# Design review: a nanobody against a MafI family immunity protein

The target is a MafI family immunity protein from Weeksellaceae.

Target sequence: MNNLSIQIALDFVECTKEQKEKFLTHLEDLNWKPLNPNKLWIAEFIDVENKEDKLINIEKELIFAKEISNLYELDYAIIADDEIYFNQLT

Starting nanobody, numbered sequentially along the chain: EVQLVESGGGLVQPGRSLTLSCAASGFTVSDDPMGWYRQAPGKQRELVAAIFGRNTYYADSVKGRFTISRDNAKNSIYLQMNSLRPEDTALYYCARWSVLLGRYHVVWGQGTQVTVSS

Folding the sequences together gives this model.
């Protein structure tokens, strides 16, 4: 059983309250839970066969959420076990 | 190389239906988030519908009338447009969203024109 606990740290750059709330609502719909609603979210994944593929898929889900929320810029970090991955969506 | 080719646009009367198609090459449509955008003359381009995995999104202006779908065998996505209105008149674009080398990148098709007029 390959369970994976992942956190994402978010930095919203110059967005409206509506854009931010739409993005965060989409994360809730994907079963992410806030540890700090505006900054840090966590999710558990069960039976992950390939960690790298899962991380790539999470990044694609963040892109989807960004675009459907009409956010122009989003900085994030993905924290998986003892590894941290930084990226910027512009 | 990644390419997106839209088709299915045309001139239709209000209340009629059209299906837009977007044939993809150079990647597998089920692997990436994709969407349909539209742009009317003098207006900003807007996201109409998007799909990734089991998730779909629709703009409020088209919700309940438009349906996005994916056919993996044909490596294509579609936009079924029902109950068309004059305000749906626009150039419709297929888009693929990806991250390459940590950088966000969008691939666009050439667009297909939809005109809804009496």
């Amino acid at each position: 059983m390959n369970n994976l606990s992942i956190q994402i740290a978010l930095d919203f750059v110059e967005c409206t309250k509506e854009q931010k709330e739409k993005f965060l609502t989409h994360l809730e719909d994907l079963n992410w839970k806030p540890l700090n609603p505006n900054k840090l979210w966590i999710a558990e994944f069960i039976d992950v066969e390939n960690k790298e593929d899962k991380l790539i898929n999470i990044e694609k889900e963040l892109i989807f959420a960004k675009e459907i929320s009409n956010l122009y810029e989003l900085d994030y970090a993905i924290i998986a076990d003892d590894e941290i991955y930084f990226n910027q969506l512009t | 190389e990644v390419q997106l080719v839209e088709s299915g646009g045309g001139l239709v009367q209000p209340g009629r239906s059209l299906t837009l198609s977007c044939a993809a090459s150079g990647f597998t449509v089920s692997d990436d988030p994709m969407g349909w955008y539209r742009q009317a003359p003098g207006k900003q381009r807007e996201l109409v519908a998007a799909i990734f995995g089991r998730n779909t999104y629709y703009a409020d202006s088209v919700k309940g009338r438009f349906t996005i779908s994916r056919d993996n065998a044909k490596n294509s996505i579609y936009l079924q447009m029902n109950s068309l209105r004059p305000e749906d008149t626009a150039l419709y674009y297929c888009a693929r969203w990806s991250v390459l080398l940590g950088r966000y990148h969008v691939v666009w098709g050439q667009g297909t024109q939809v005109t809804v007029s009496s």

All structures and outcomes here are computed rather than measured, and real binding may differ.

## 1. A50W

The binder is altered by A50W, and its predicted grip on the target loosens sharply. Ala50 in CDR2 rests against target Phe64, whereas the tryptophan variant cannot be placed reliably. The space probably cannot hold so large a ring, and alanine stays.

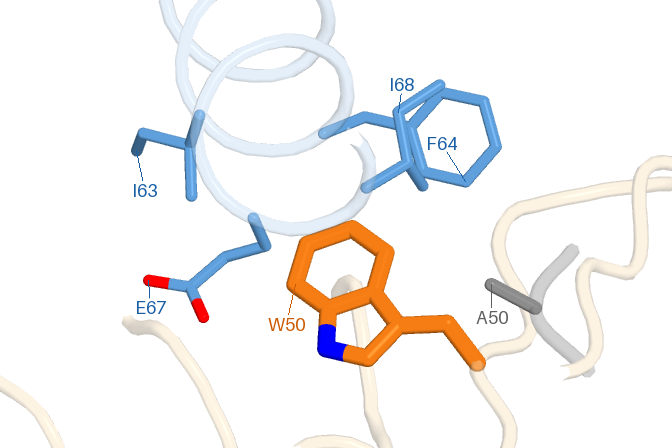
A50W beside target Ile63, Phe64, Glu67 and Ile68, with the old side chain gray, the new one orange and target residues blue. Dashes in these pictures mark polar contacts in a single prediction; only those that persist from model to model count as bonds in the text.

## 2. F52E

In the F52E variant, the modelled interaction is weakened. Phe52 in CDR2 lies across target Lys60, Glu61 and Phe64. Glutamate still touches Lys60 and Phe64 but brings a negative charge close to Glu61, and binder Asp32 loses its salt bridge to Lys60. Repulsion is a likely cause, and phenylalanine is kept.

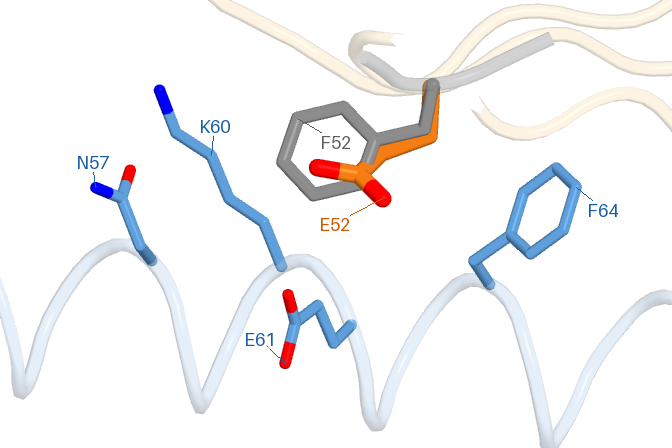
F52E with target Asn57, Lys60, Glu61 and Phe64.

## 3. P33L

Relative to the best design so far, P33L weakens the predicted association. Pro33 in CDR1 contacts target Lys60 and Phe64, while leucine contacts Ile63 and Phe64. New packing appears elsewhere, but binder Tyr57 lets go of target Lys22, and binder Trp97 leaves Phe64. The larger side chain seems to unsettle its neighbours, so proline stays.

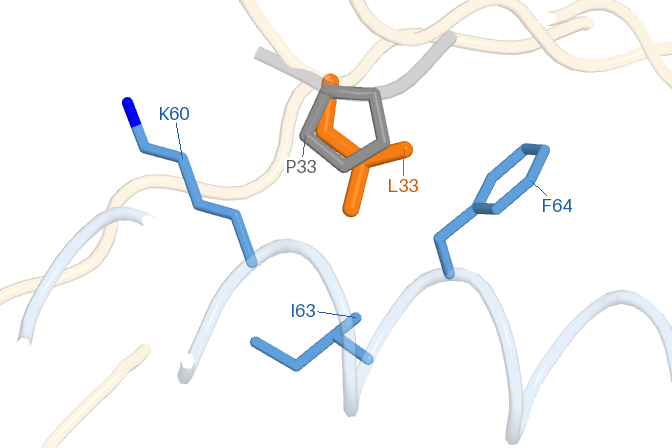
P33L with target Lys60, Ile63 and Phe64.

## 4. I51P

In this binder, I51P is expected to reduce binding greatly. Ile51 in CDR2 only grazes target Phe64, yet proline leaves the complex without a dependable arrangement. Proline restricts the backbone and lacks an amide hydrogen, so it may distort the segment carrying binder Ala50 and Phe52. The change is dropped.

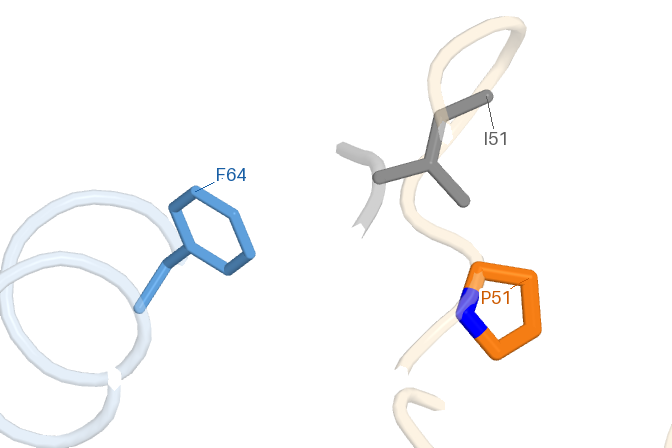
I51P with target Phe64.

## 5. D31E

The D31E variant's affinity is estimated to be close to that of the best design so far. This CDR1 position hydrogen-bonds to target Lys60 through its backbone with either residue, which probably explains the tolerance. Binder Tyr57 loses its packing against target Lys22 at no evident cost. Asp31 is retained.

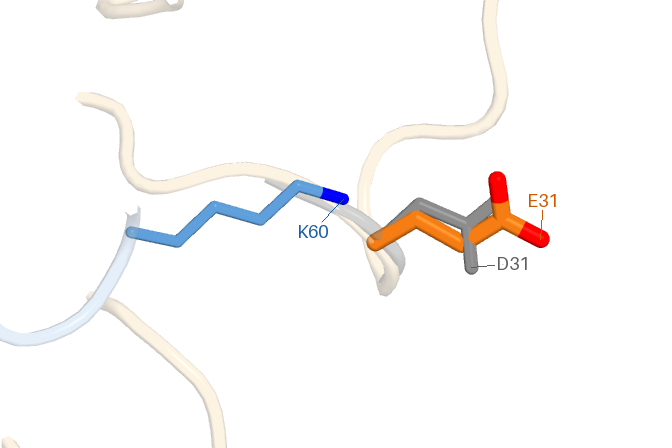
D31E with target Lys60.

## 6. P33Q

The P33Q variant's predicted affinity falls steeply. Where binder Pro33 sits against target Lys60 and Phe64, glutamine yields no trustworthy binding mode. A flexible polar chain is probably a poor substitute for a compact, rigid ring, and proline remains.

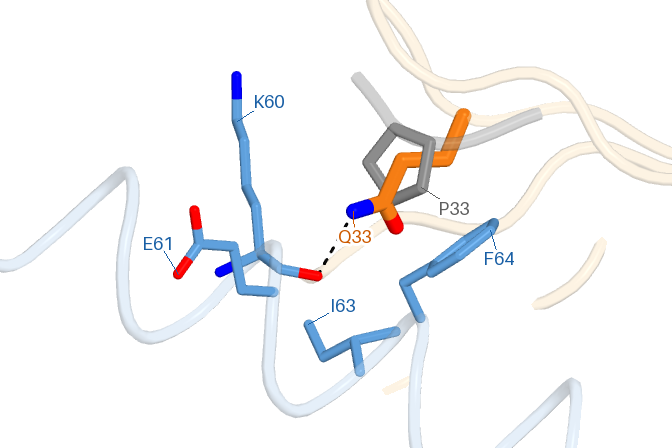
P33Q with target Lys60, Glu61, Ile63 and Phe64.

## 7. A50Y

With A50Y, the binder's modelled grip becomes much looser. Alanine's fit against target Phe64 gives way to an uncertain placement of the whole nanobody. As with tryptophan, crowding is the likely reason, so Ala50 stays.

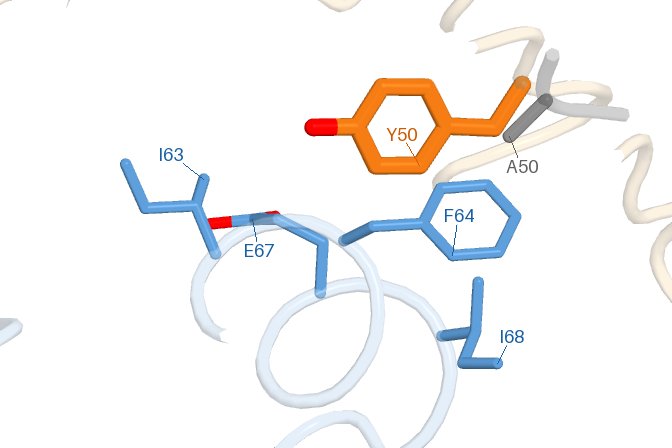
A50Y with target Ile63, Phe64, Glu67 and Ile68.

## 8. P33I

In the P33I variant, the predicted interaction is weakened. The complex is too uncertain to show what replaces proline's contacts with target Lys60 and Phe64. Since leucine, glutamine and isoleucine all fall short, proline's shape appears to matter more than hydrophobicity alone, and it is kept.

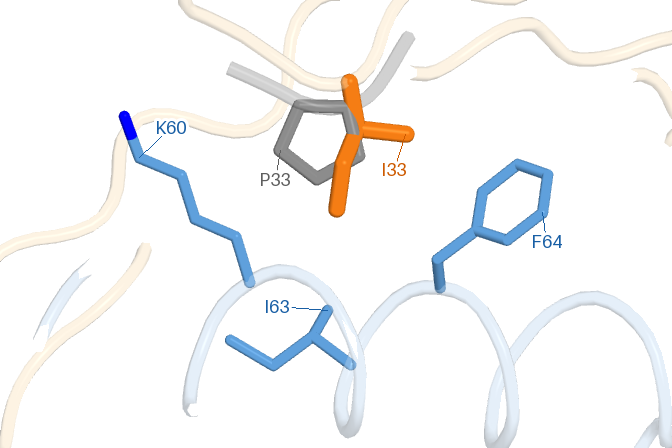
P33I with target Lys60, Ile63 and Phe64.

## 9. I51M

Compared with the best design so far, I51M leaves the computed association about the same. Both residues merely brush target Phe64, although binder Tyr57 loses its hydrogen bond to target Lys22. This tolerance supports a backbone explanation for proline's effect here. Ile51 is retained.

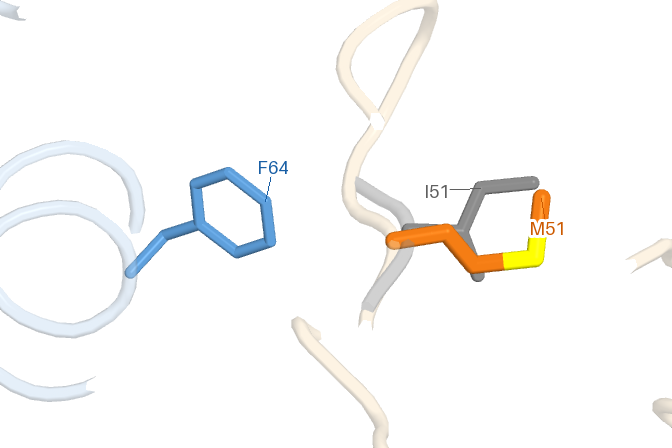
I51M with target Phe64.

## 10. W97R

In this binder, W97R boosts predicted binding. Trp97 in CDR3 lies against target Ile63, Phe64 and Glu67. Arginine gives up Phe64 but keeps the other two, adding a salt bridge to Glu67 and a hydrogen bond to the backbone of target Thr90. Binder Tyr104 also moves its hydrogen bond from Glu67 to that backbone.

These polar links apparently outweigh the nearby positive charge of target Lys66 and some lost packing by binder Leu47 and Val99. W97R is carried forward.

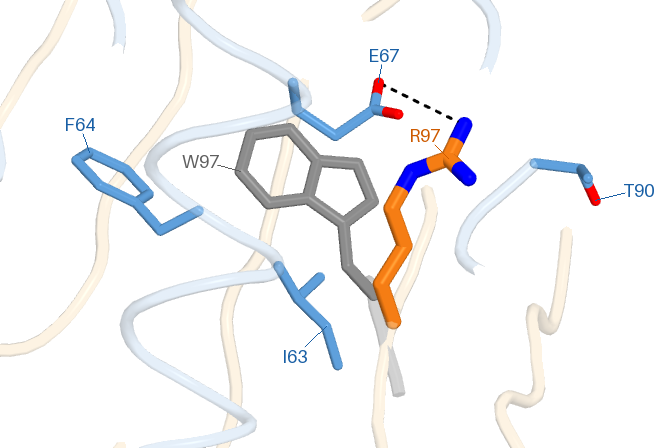
W97R with target Ile63, Phe64, Glu67 and Thr90.

## 11. S98R

The S98R variant's affinity is estimated to be far below that of the best design so far. Ser98 in CDR3 makes only glancing contact with target Lys60 and Ile63, and arginine gives no reliable complex. Bulk or repulsion from Lys60 could be responsible, though the contacts do not settle this. Serine stays.

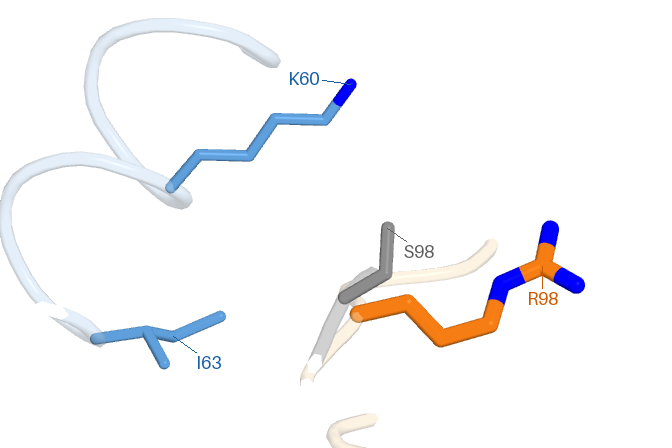
S98R with target Lys60 and Ile63.

## 12. V99G

The V99G variant's computed affinity drops greatly. Val99 in CDR3 presses against target Glu59, which glycine scarcely reaches. Binder Leu101 gains contacts with target Leu55, Ile56 and Glu59, but binder Gly102 loses its backbone hydrogen bond to target Asn87. Removing the side chain probably costs packing and lets the loop shift, so valine is kept.

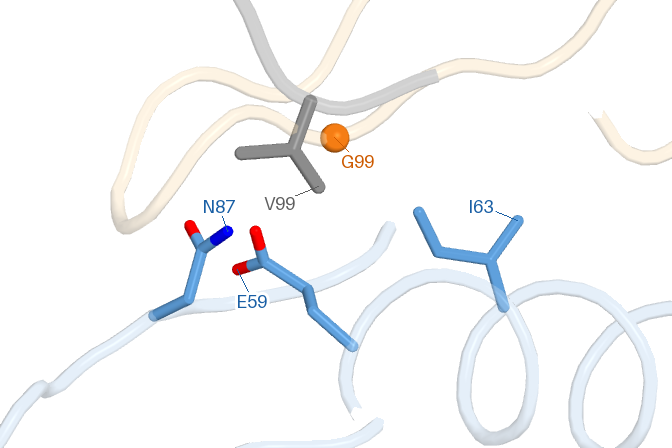
V99G with target Glu59, Ile63 and Asn87.

## 13. V99H

The binder is altered by V99H, and its expected grip slackens severely. Valine's contact with target Glu59 has no clear replacement, because the variant's position is uncertain. Together with glycine, this suggests a site suited to a modest, branched nonpolar group. Val99 remains.

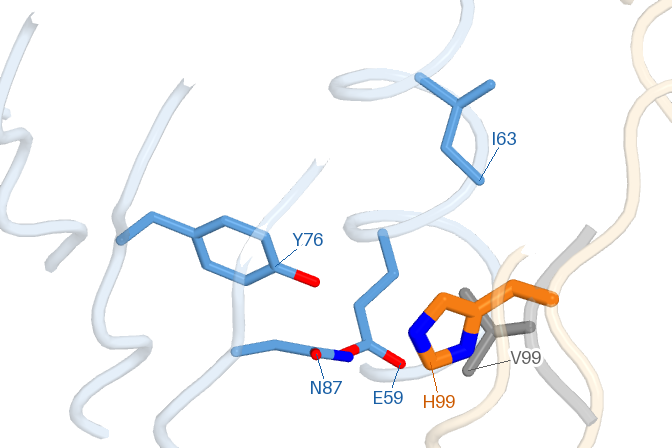
V99H with target Glu59, Ile63, Tyr76 and Asn87.

## 14. G102Y

In the G102Y variant, the modelled interaction is strengthened. Gly102 in CDR3 offers only a backbone hydrogen bond to target Asn87. Tyrosine preserves it and rests against Tyr85 on the same target strand. Binder Tyr104 gains a backbone hydrogen bond to Asn87, and binder Arg97 bonds to the target Thr90 backbone in this model. The added aromatic surface plausibly secures the loop along the strand. G102Y is carried forward with W97R.

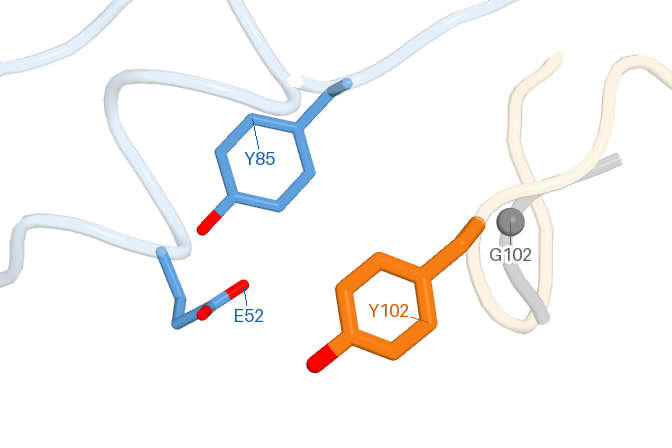
G102Y with target Glu52 and Tyr85.

## 15. L100N

Relative to the best design so far, L100N strengthens the predicted association. Leu100 in CDR3 has no consistent target contact, whereas Asn100 hydrogen-bonds through its backbone to target Asn87, as binder Tyr102 loses that bond. Binder Val99 gains packing against target Lys60 and Ile63, and binder Leu101 against target Glu52.

Because the new bond uses the backbone, the benefit probably comes from a better-seated loop. L100N joins the retained changes.

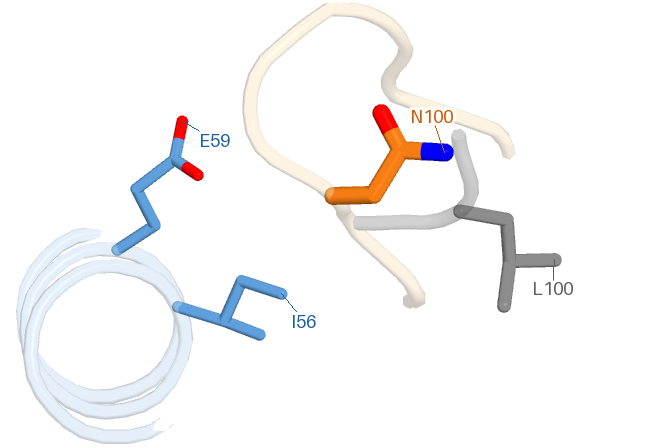
L100N with target Ile56 and Glu59.

## 16. Y57I

In this binder, Y57I is predicted to reduce binding sharply. Tyr57 in CDR2 hydrogen-bonds to target Lys22 and leans on target Ile68. Isoleucine touches target Phe64, Glu67 and Ile68 but cannot form the bond. That bond also disappears with I51M at no apparent cost, so the ring's shape and reach may matter as well. Tyrosine stays.

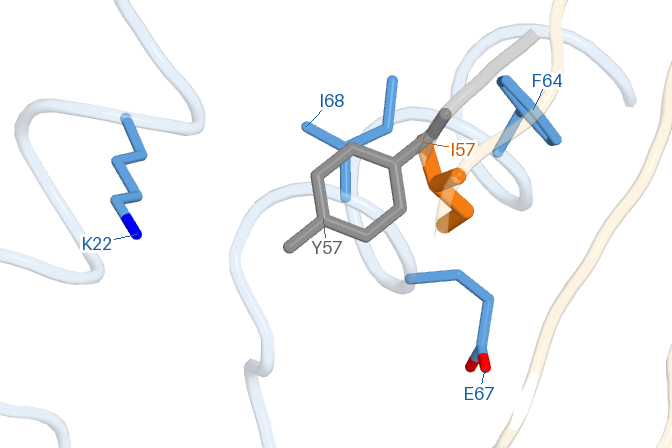
Y57I with target Lys22, Phe64, Glu67 and Ile68.

## 17. H105N

The H105N variant's affinity is estimated to be near that of the best design so far. Neither residue at this CDR3 position makes lasting contact with the target, which fits the neutral result. His105 is retained.

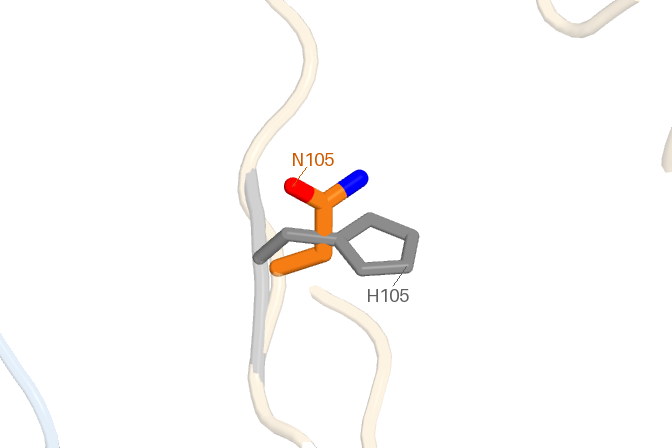
H105N, with no target residue close enough to be drawn.

## The best design and what the target favors

The best design combines W97R, L100N and G102Y, and its predicted binding is far better than that of the starting nanobody.

Final sequence: EVQLVESGGGLVQPGRSLTLSCAASGFTVSDDPMGWYRQAPGKQRELVAAIFGRNTYYADSVKGRFTISRDNAKNSIYLQMNSLRPEDTALYYCARRSVNLYRYHVVWGQGTQVTVSS

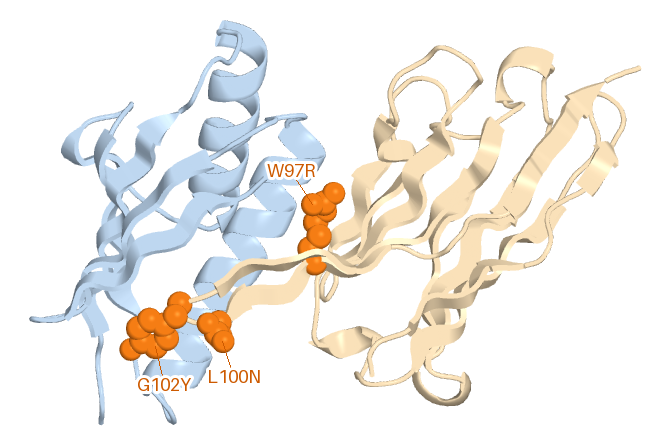
The final complex, with the target pale blue, the binder pale orange and the changed side chains as orange spheres.

The predictions favor a close fit to the target helix around Lys60, Ile63 and Phe64. The binder meets it with a rigid Pro33, a small Ala50 and an aromatic Phe52, while Asp32 pairs with target Lys60 and the aromatic Tyr57 spans target Lys22 and Ile68.

In CDR3, they favor a positive Arg97 facing target Glu67, a compact Val99 against the helix, and an aromatic Tyr102 on target Tyr85. Asparagine is preferred over leucine at binder position 100, probably for loop shape. Binder Leu101 and Tyr104 also pack broadly, though neither is varied here.

The predictions argue against large rings at binder position 50, replacing Pro33, proline at 51, negative charge at 52, isoleucine at 57, arginine at 98, and glycine or histidine at 99. The mild changes D31E, I51M and H105N are tolerated but bring no computed gain.